An arginine on a strand of YddE, a putative bacterial isomerase, offers a positive charge beside loops rich in glycine and hydrophobic side chains. This surface is the target for a helical minibinder of 71 residues. All structures and binding effects here are computed estimates, not measurements.

Target sequence: MNVQHIAAFSDGLKGGNPAGVVICDQMPSTAEMQAVAAKVGYSETVFAEPVKAGWRVRYFSPTTEVDFCGHATIALGAALARYKGEGTFALQLNNAQITVDGYMNGLVAGAAFQSPSTRSRSAPAAMIDEALDLFGLCPADLDPRIPPAVAHGGGDHLVLTLNDRKMLQQLQYDFSRGQALAAREGFVTFNLVYAETAQLFHVRNPFPLGGVYEDPATGAAAAALAGYLRDLDWPHQGEIFIHQGDDMGIPSRLRAEITYDPGASIRVSGTARLI

Starting binder: MDDDLDNLSDAELRYAIWNLYFQLKSLGEDDPDRPIILATMRRYLKVADRKGISEERIREAYLEIKARARR

A model of the two together, with the target as the first chain:
């Protein structure tokens, strides 16, 4: 069984969020796939088998099967583009059907997927206060143009936008406190944001709920942020570019294409590199 | 198979070990997932050692592996 090692949402030939990718003629047993994912050790390994109307797809962490993983889907879409040529690939997941677009720009492969419907709501004052305390922040540190919010793009993310890039770079947090807050309030990641321009954002995504101190590239949070910016009537002009992972030494690059329709899904894309 | 992890950058490898450490810290002492996370972390630490990578960011993960190996 040949495992490709692909970093999704790369910055050209560096960075990105690693995934294992297995394109197989026939899906191995569940036990075999789980063993491969455990041995690979990335947060997710994705397995794809051709079927009549697309691809049967399953995702595994080192310890369990999961329903969906955004960065592994980007990695798969790029791998399929390299294997089958550019196109839209229908993916049959355990509990859903989705598509991924795979494309080539010379030797650089990339992919795009559509998020679920997006929505946003104001964050409760108590949640904001606790999150600010967690990160050692004051209300004056926040960018008033993008107020704190719980943004949904398949899961909920707490958006906190800072008015200083160096402050974003310097943030640290107590893992156990972050995990407890996220679990109690039911959001997936903290989406810590700095808006450099109307279309260029720098983010960090603590993910203590998932046992991850900080994720280097978070497609679901990018979709949630983009949907929130649409709800704010932000001057995004149809797209934003998100720089993530730079402060970790794992530069990652995400593009979100935004329509003006309330509730619309977000197209999230990026390049992927062979590791 | 082990050679595939050699292609990770120093930052990527240290970060992966760091996240495995936090995954381990989030598990209860008798959680059936602990042996799996420890085995994966041990594999990554071997790669880090082969590459001569600094232990400052990964010291706690390394000590946890040594403690479990003694059992």

## Glu12Gln with Gln23His

Binder Glu12, in helix 2, forms a salt bridge with target Arg273 and rests on Ile250. Binder Gln23, further along, grazes target Gly210 and Gly211. Is swapping both a downgrade from the starting design?

Prediction: Yes, a large downgrade. The mutant has no reliable placement on the target, so its contacts cannot be read. Losing the charge pair may matter, but this mutant cannot separate the two swaps.

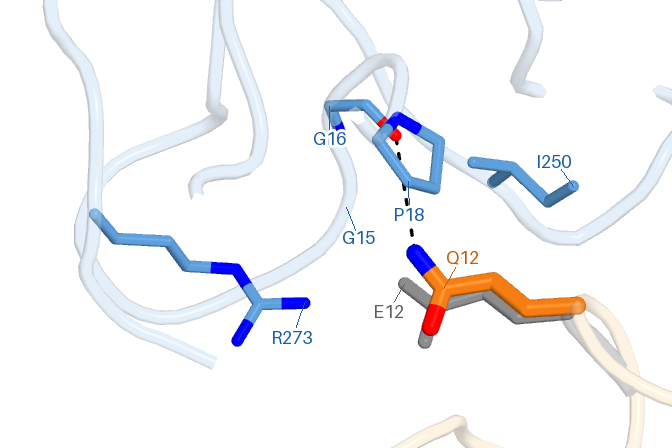
Glu12Gln near target Ile250 and Arg273, with the old side chain gray, the new one orange and target residues blue. Dashes in these pictures mark polar contacts in a single prediction; the text goes by what most predictions agree on, which may be fewer bonds.

## Tyr15Trp

Binder Tyr15, in helix 2, hydrogen-bonds to the backbone of target Glu214 and lies against that residue, Pro216, Met248 and Ile250. What is Tyr15Trp likely to do to binding?

Prediction: Likely enhance it greatly. Trp15 keeps Met248 and Ile250, reaches Tyr213, and hydrogen-bonds to the Met248 backbone instead. The larger indole probably fills this hydrophobic patch better while still supplying a hydrogen-bond donor. This becomes the best design so far.

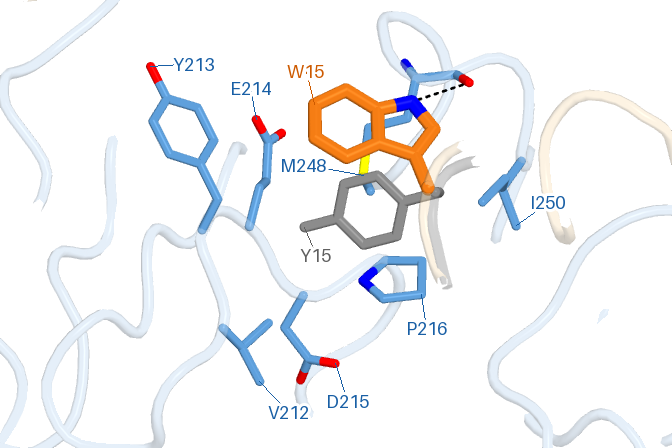
Tyr15Trp among target Tyr213, Glu214, Pro216, Met248 and Ile250.

## Met1Val

Met1, at the binder's N-terminus, leans on target Lys39 and Val40. Does Met1Val make the best design so far a weaker binder?

Prediction: No, binding is about the same. Val1 makes no lasting contact with the target, which suggests that the methionine contributes little. The swap is not kept.

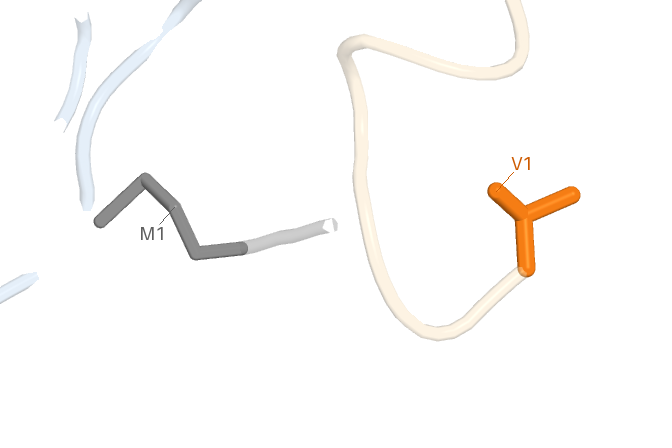
Met1Val, with the old binder overlaid on the new pose and no target residue near enough to draw.

## Met1Glu

Met1Glu puts an acid in place of that same methionine, beside target Lys39 and Val40. What follows for target engagement?

Prediction: Probably no real change. Glu1 finds no steady partner, not even Lys39. A chain end may be too mobile to hold a salt bridge, and Met1 stays.

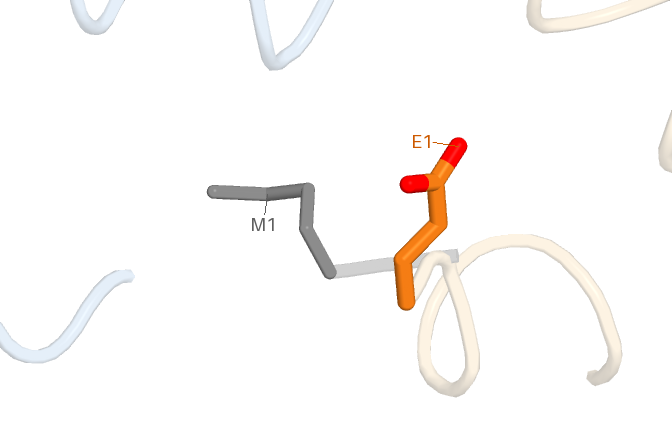
Met1Glu, with the old binder overlaid on the new pose and no target residue within drawing range.

## Ser26Thr

Binder Ser26, in helix 2, just brushes target Phe175 and Gln179. Should Ser26Thr count as a downgrade from the best design so far?

Prediction: Yes, a downgrade. Thr26 settles against Phe175, but binder Trp15 trades target Tyr213 and the Met248 hydrogen bond for Pro18, Pro216 and a bond to the Glu214 backbone. The added methyl may nudge the helix, gaining local contact at the tryptophan's expense. Ser26 stays.

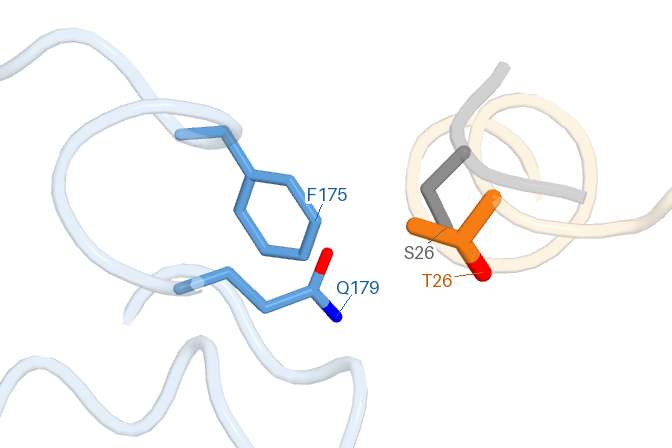
Ser26Thr beside target Phe175 and Gln179.

## Ala11Tyr

Binder Ala11, early in helix 2, sits against target Gly249. How is Ala11Tyr likely to affect binding?

Prediction: Likely diminish it sharply. No dependable arrangement of the complex emerges. Alanine facing glycine lets two backbones approach closely, and there is probably no room for an aromatic ring. Ala11 is retained.

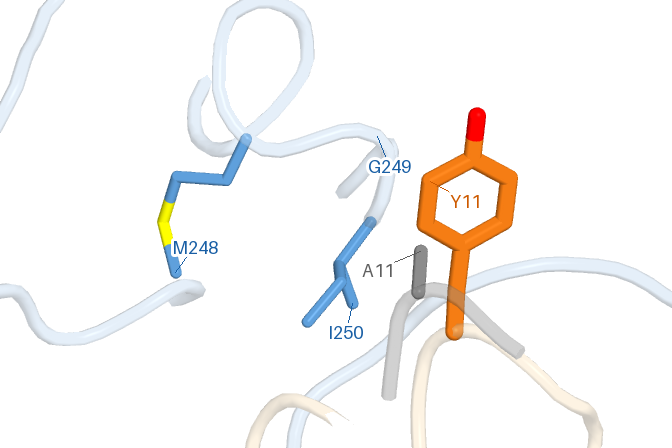
Ala11Tyr next to target Met248, Gly249 and Ile250.

## Trp15Phe

Binder Trp15 touches target Tyr213, Met248 and Ile250 and hydrogen-bonds to the Met248 backbone. Does Trp15Phe give a weaker binder?

Prediction: Yes, weaker. Phe15 contacts Pro216 and Ile250, with no hydrogen bond. Binder Asn19 also loses target Val212 and its bond to the Tyr213 backbone, and binder Ile36 leaves target Thr63. Phenylalanine lacks a donor, and tyrosine has one but lacks the indole's breadth, so tryptophan probably benefits from having both. Trp15 stays.

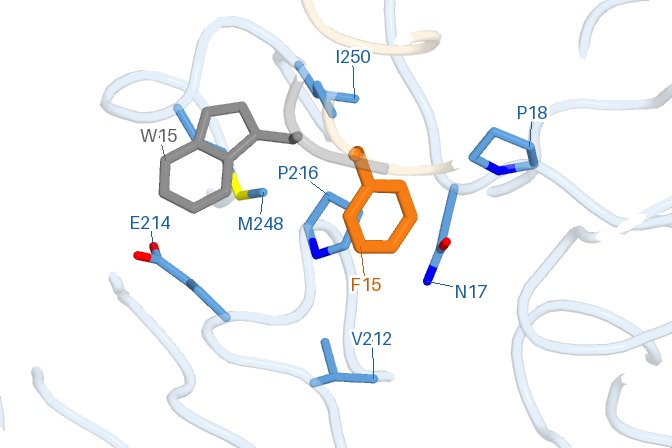
Trp15Phe among target Pro216, Met248 and Ile250.

## Leu8Val

Binder Leu8, in the loop between helices 1 and 2, nestles against target Tyr42 and Ile275. What consequence does Leu8Val have for engagement?

Prediction: Probably weaker engagement. Val8 only skims both residues, and neighboring binder Asn7 loses its hydrogen bond to the Ile275 backbone. Valine seems too short to span the gap, so Leu8 remains.

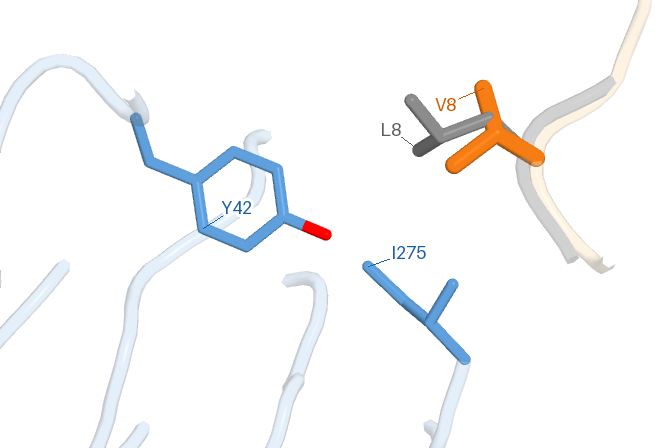
Leu8Val with target Tyr42 and Ile275.

## Glu12Gln

Binder Glu12 still pairs with target Arg273 and touches Ile250. Is Glu12Gln, made alone, a downgrade from the best design so far?

Prediction: Yes, a large one. Gln12 keeps Ile250 and hydrogen-bonds to Arg273 and the backbone of target Gly16, but the salt bridge is gone. Binder Trp15 slips from target Tyr213 and its Met248 bond toward Glu214 and Pro216, and binder Asn19 loses its Tyr213 bond.

Since glutamine is nearly the same shape as glutamate, the charge is probably what matters. This swap could account for the earlier double mutant's result, though Gln23His remains untested alone. Glu12 stays.

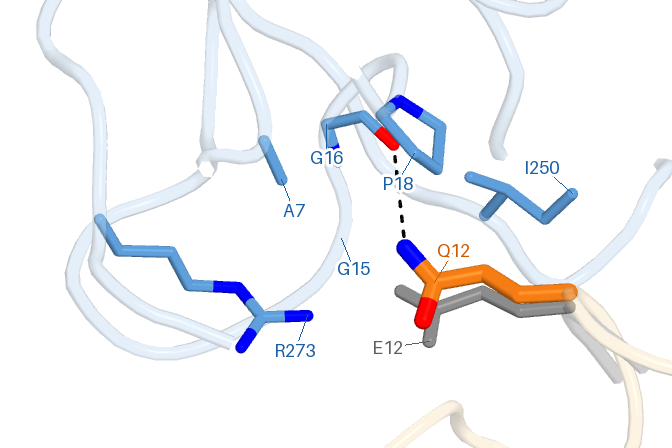
Glu12Gln near target Gly16, Ile250 and Arg273.

## Trp18Ile

Binder Trp18, in helix 2, has no persistent contact with the target. What is Trp18Ile likely to do to binding?

Prediction: Likely enhance it. Ile18 makes no steady contact either, so the interface does not explain the gain, which may arise from packing within the binder. Ile18 joins Trp15 in the best design so far.

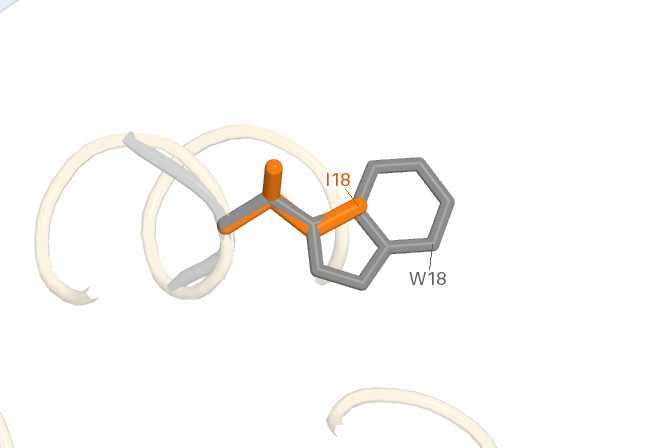
Trp18Ile, with no target residue close enough to show.

## Asp4Met

Binder Asp4, in helix 1, lies against His5 on a target strand. Does Asp4Met weaken the binder?

Prediction: No, binding is essentially unchanged. Met4 lies against the same histidine. An acid and a hydrophobic chain fare alike, suggesting a tolerant position, and Asp4 is left in place.

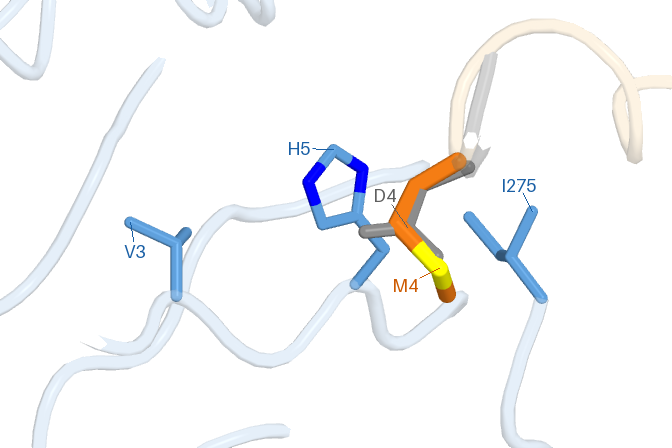
Asp4Met near target Val3, His5 and Ile275.

## Thr40Ile with Ala69Gly

Binder Thr40, in helix 3, lightly touches target Ala38 and Gly41. Binder Ala69, in helix 4, rests on target Tyr173. How do the two swaps together affect engagement?

Prediction: Probably stronger engagement. Ile40 fits against target Gly41 and Pro62, and Gly69 makes a backbone-to-backbone hydrogen bond with target Asp174. Binder Asn19 gains a bond to the Glu214 backbone. Binder Arg43 bonds to the target's Val40 backbone and stops leaning on Lys39, while binder Tyr44 loses its Val40 bond and Gly41 contact.

Isoleucine may suit the nonpolar proline ring, and glycine may let the backbones meet, but neither swap can be credited alone. Both are carried forward.

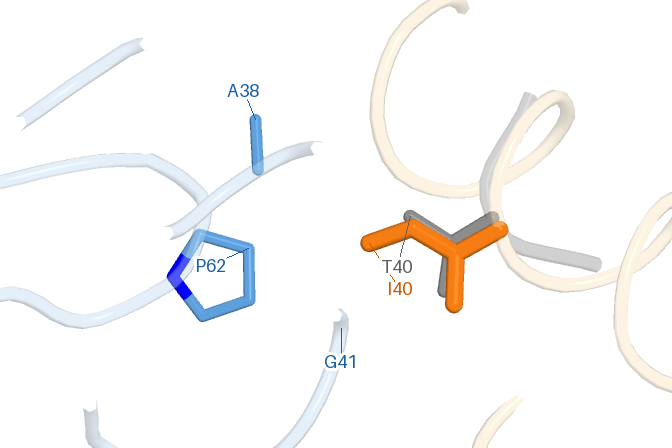
Thr40Ile beside target Ala38, Gly41 and Pro62.

## Leu5Ile with Lys25Glu

Binder Leu5, in helix 1, touches target Tyr42, while binder Lys25, in helix 2, has no regular target partner. Is this double mutant a downgrade from the best design so far?

Prediction: No, essentially a lateral move. Ile5 keeps Tyr42, and Glu25 also stays clear of the target. An isomer swap and a charge reversal outside the interface plausibly change little. Neither is kept.

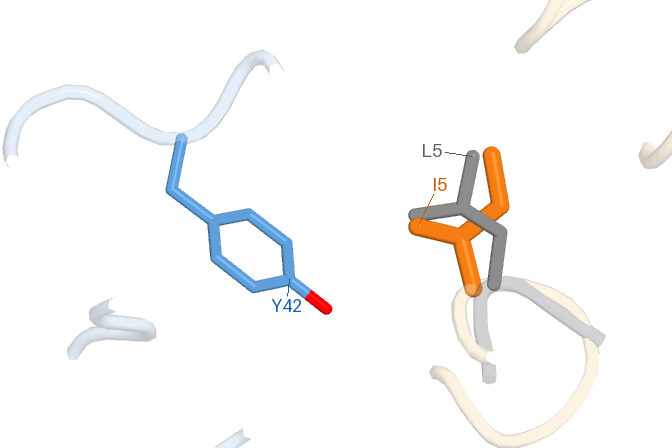
Leu5Ile against target Tyr42.

## Ile36Thr

Binder Ile36, in helix 3, meets Pro62 and Thr63 in a target loop. What does Ile36Thr do to binding?

Prediction: Likely next to nothing. Thr36 touches the same residues. Both side chains branch at the beta carbon, and that shape may be enough here. Ile36 stays.

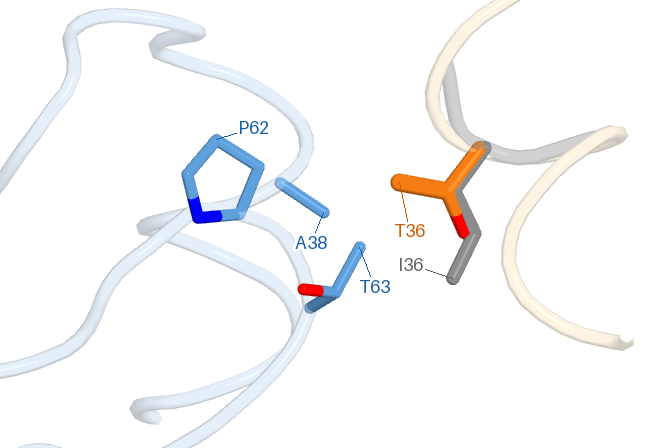
Ile36Thr near target Ala38, Pro62 and Thr63.

## Leu8Trp with Phe22Met

Binder Leu8 now rests on target Ile275, and binder Phe22, in helix 2, lies against target Phe175 and Tyr213. Do these two swaps make a weaker binder?

Prediction: Yes, far weaker. Trp8 keeps Ile275 and adds target Pro18 and Tyr42, and Met22 retains both aromatic partners, but binder Asn19 loses its bond to the Glu214 backbone. The contacts hardly explain so large a drop. Tryptophan may crowd the loop, or methionine may replace ring-to-ring packing poorly; the mutant cannot tell us which. Neither is kept.

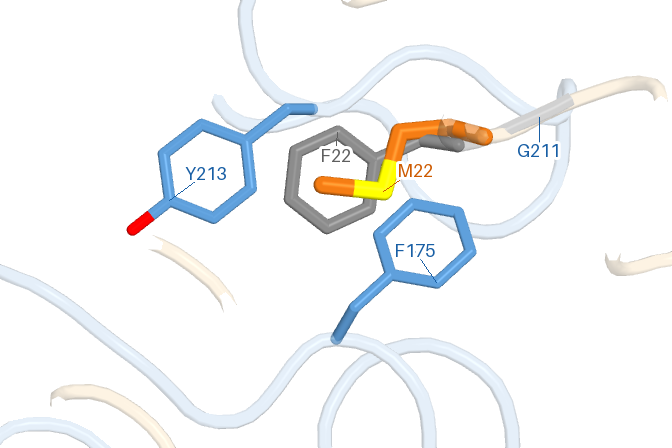
Phe22Met among target Phe175, Gly211 and Tyr213.

## What YddE wants from a binder

The best design overall carries Tyr15Trp, Trp18Ile, Thr40Ile and Ala69Gly. It is predicted to bind far better than the start, with a confidently modelled interface.

Final binder: MDDDLDNLSDAELRWAIINLYFQLKSLGEDDPDRPIILAIMRRYLKVADRKGISEERIREAYLEIKARGRR

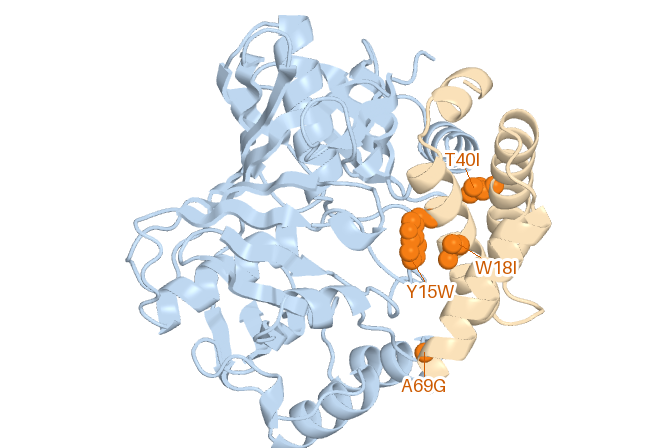
The final complex, with the target pale blue, the binder pale orange and side chains that differ from the start as orange spheres.

The predictions favor an interface built around binder helix 2. Position 12 wants a negative charge facing target Arg273. Position 15 wants tryptophan, covering target Tyr213, Met248 and Ile250 and bonding to the Met248 backbone. Position 11 does better with small alanine opposite target Gly249, and position 8 with leucine reaching target Ile275. Binder Asn19, bonded to the Tyr213 and Glu214 backbones, and Phe22, against Phe175 and Tyr213, extend this face, though neither is tested alone.

Elsewhere the predictions favor isoleucine over tryptophan at binder position 18, and Ile40 with Gly69 as a pair, meeting target Pro62 and Asp174. Binder positions 1, 4, 5, 25 and 36 tolerate the swaps tried.

They argue against neutralizing binder Glu12, adding bulk at 11, using a smaller ring at 15, shortening Leu8, putting threonine at 26, or combining Trp8 with Met22. Several of those mutants gain contacts yet are predicted to bind less well, so a new contact is best judged by what it disturbs around the binder's Glu12, Trp15 and Asn19.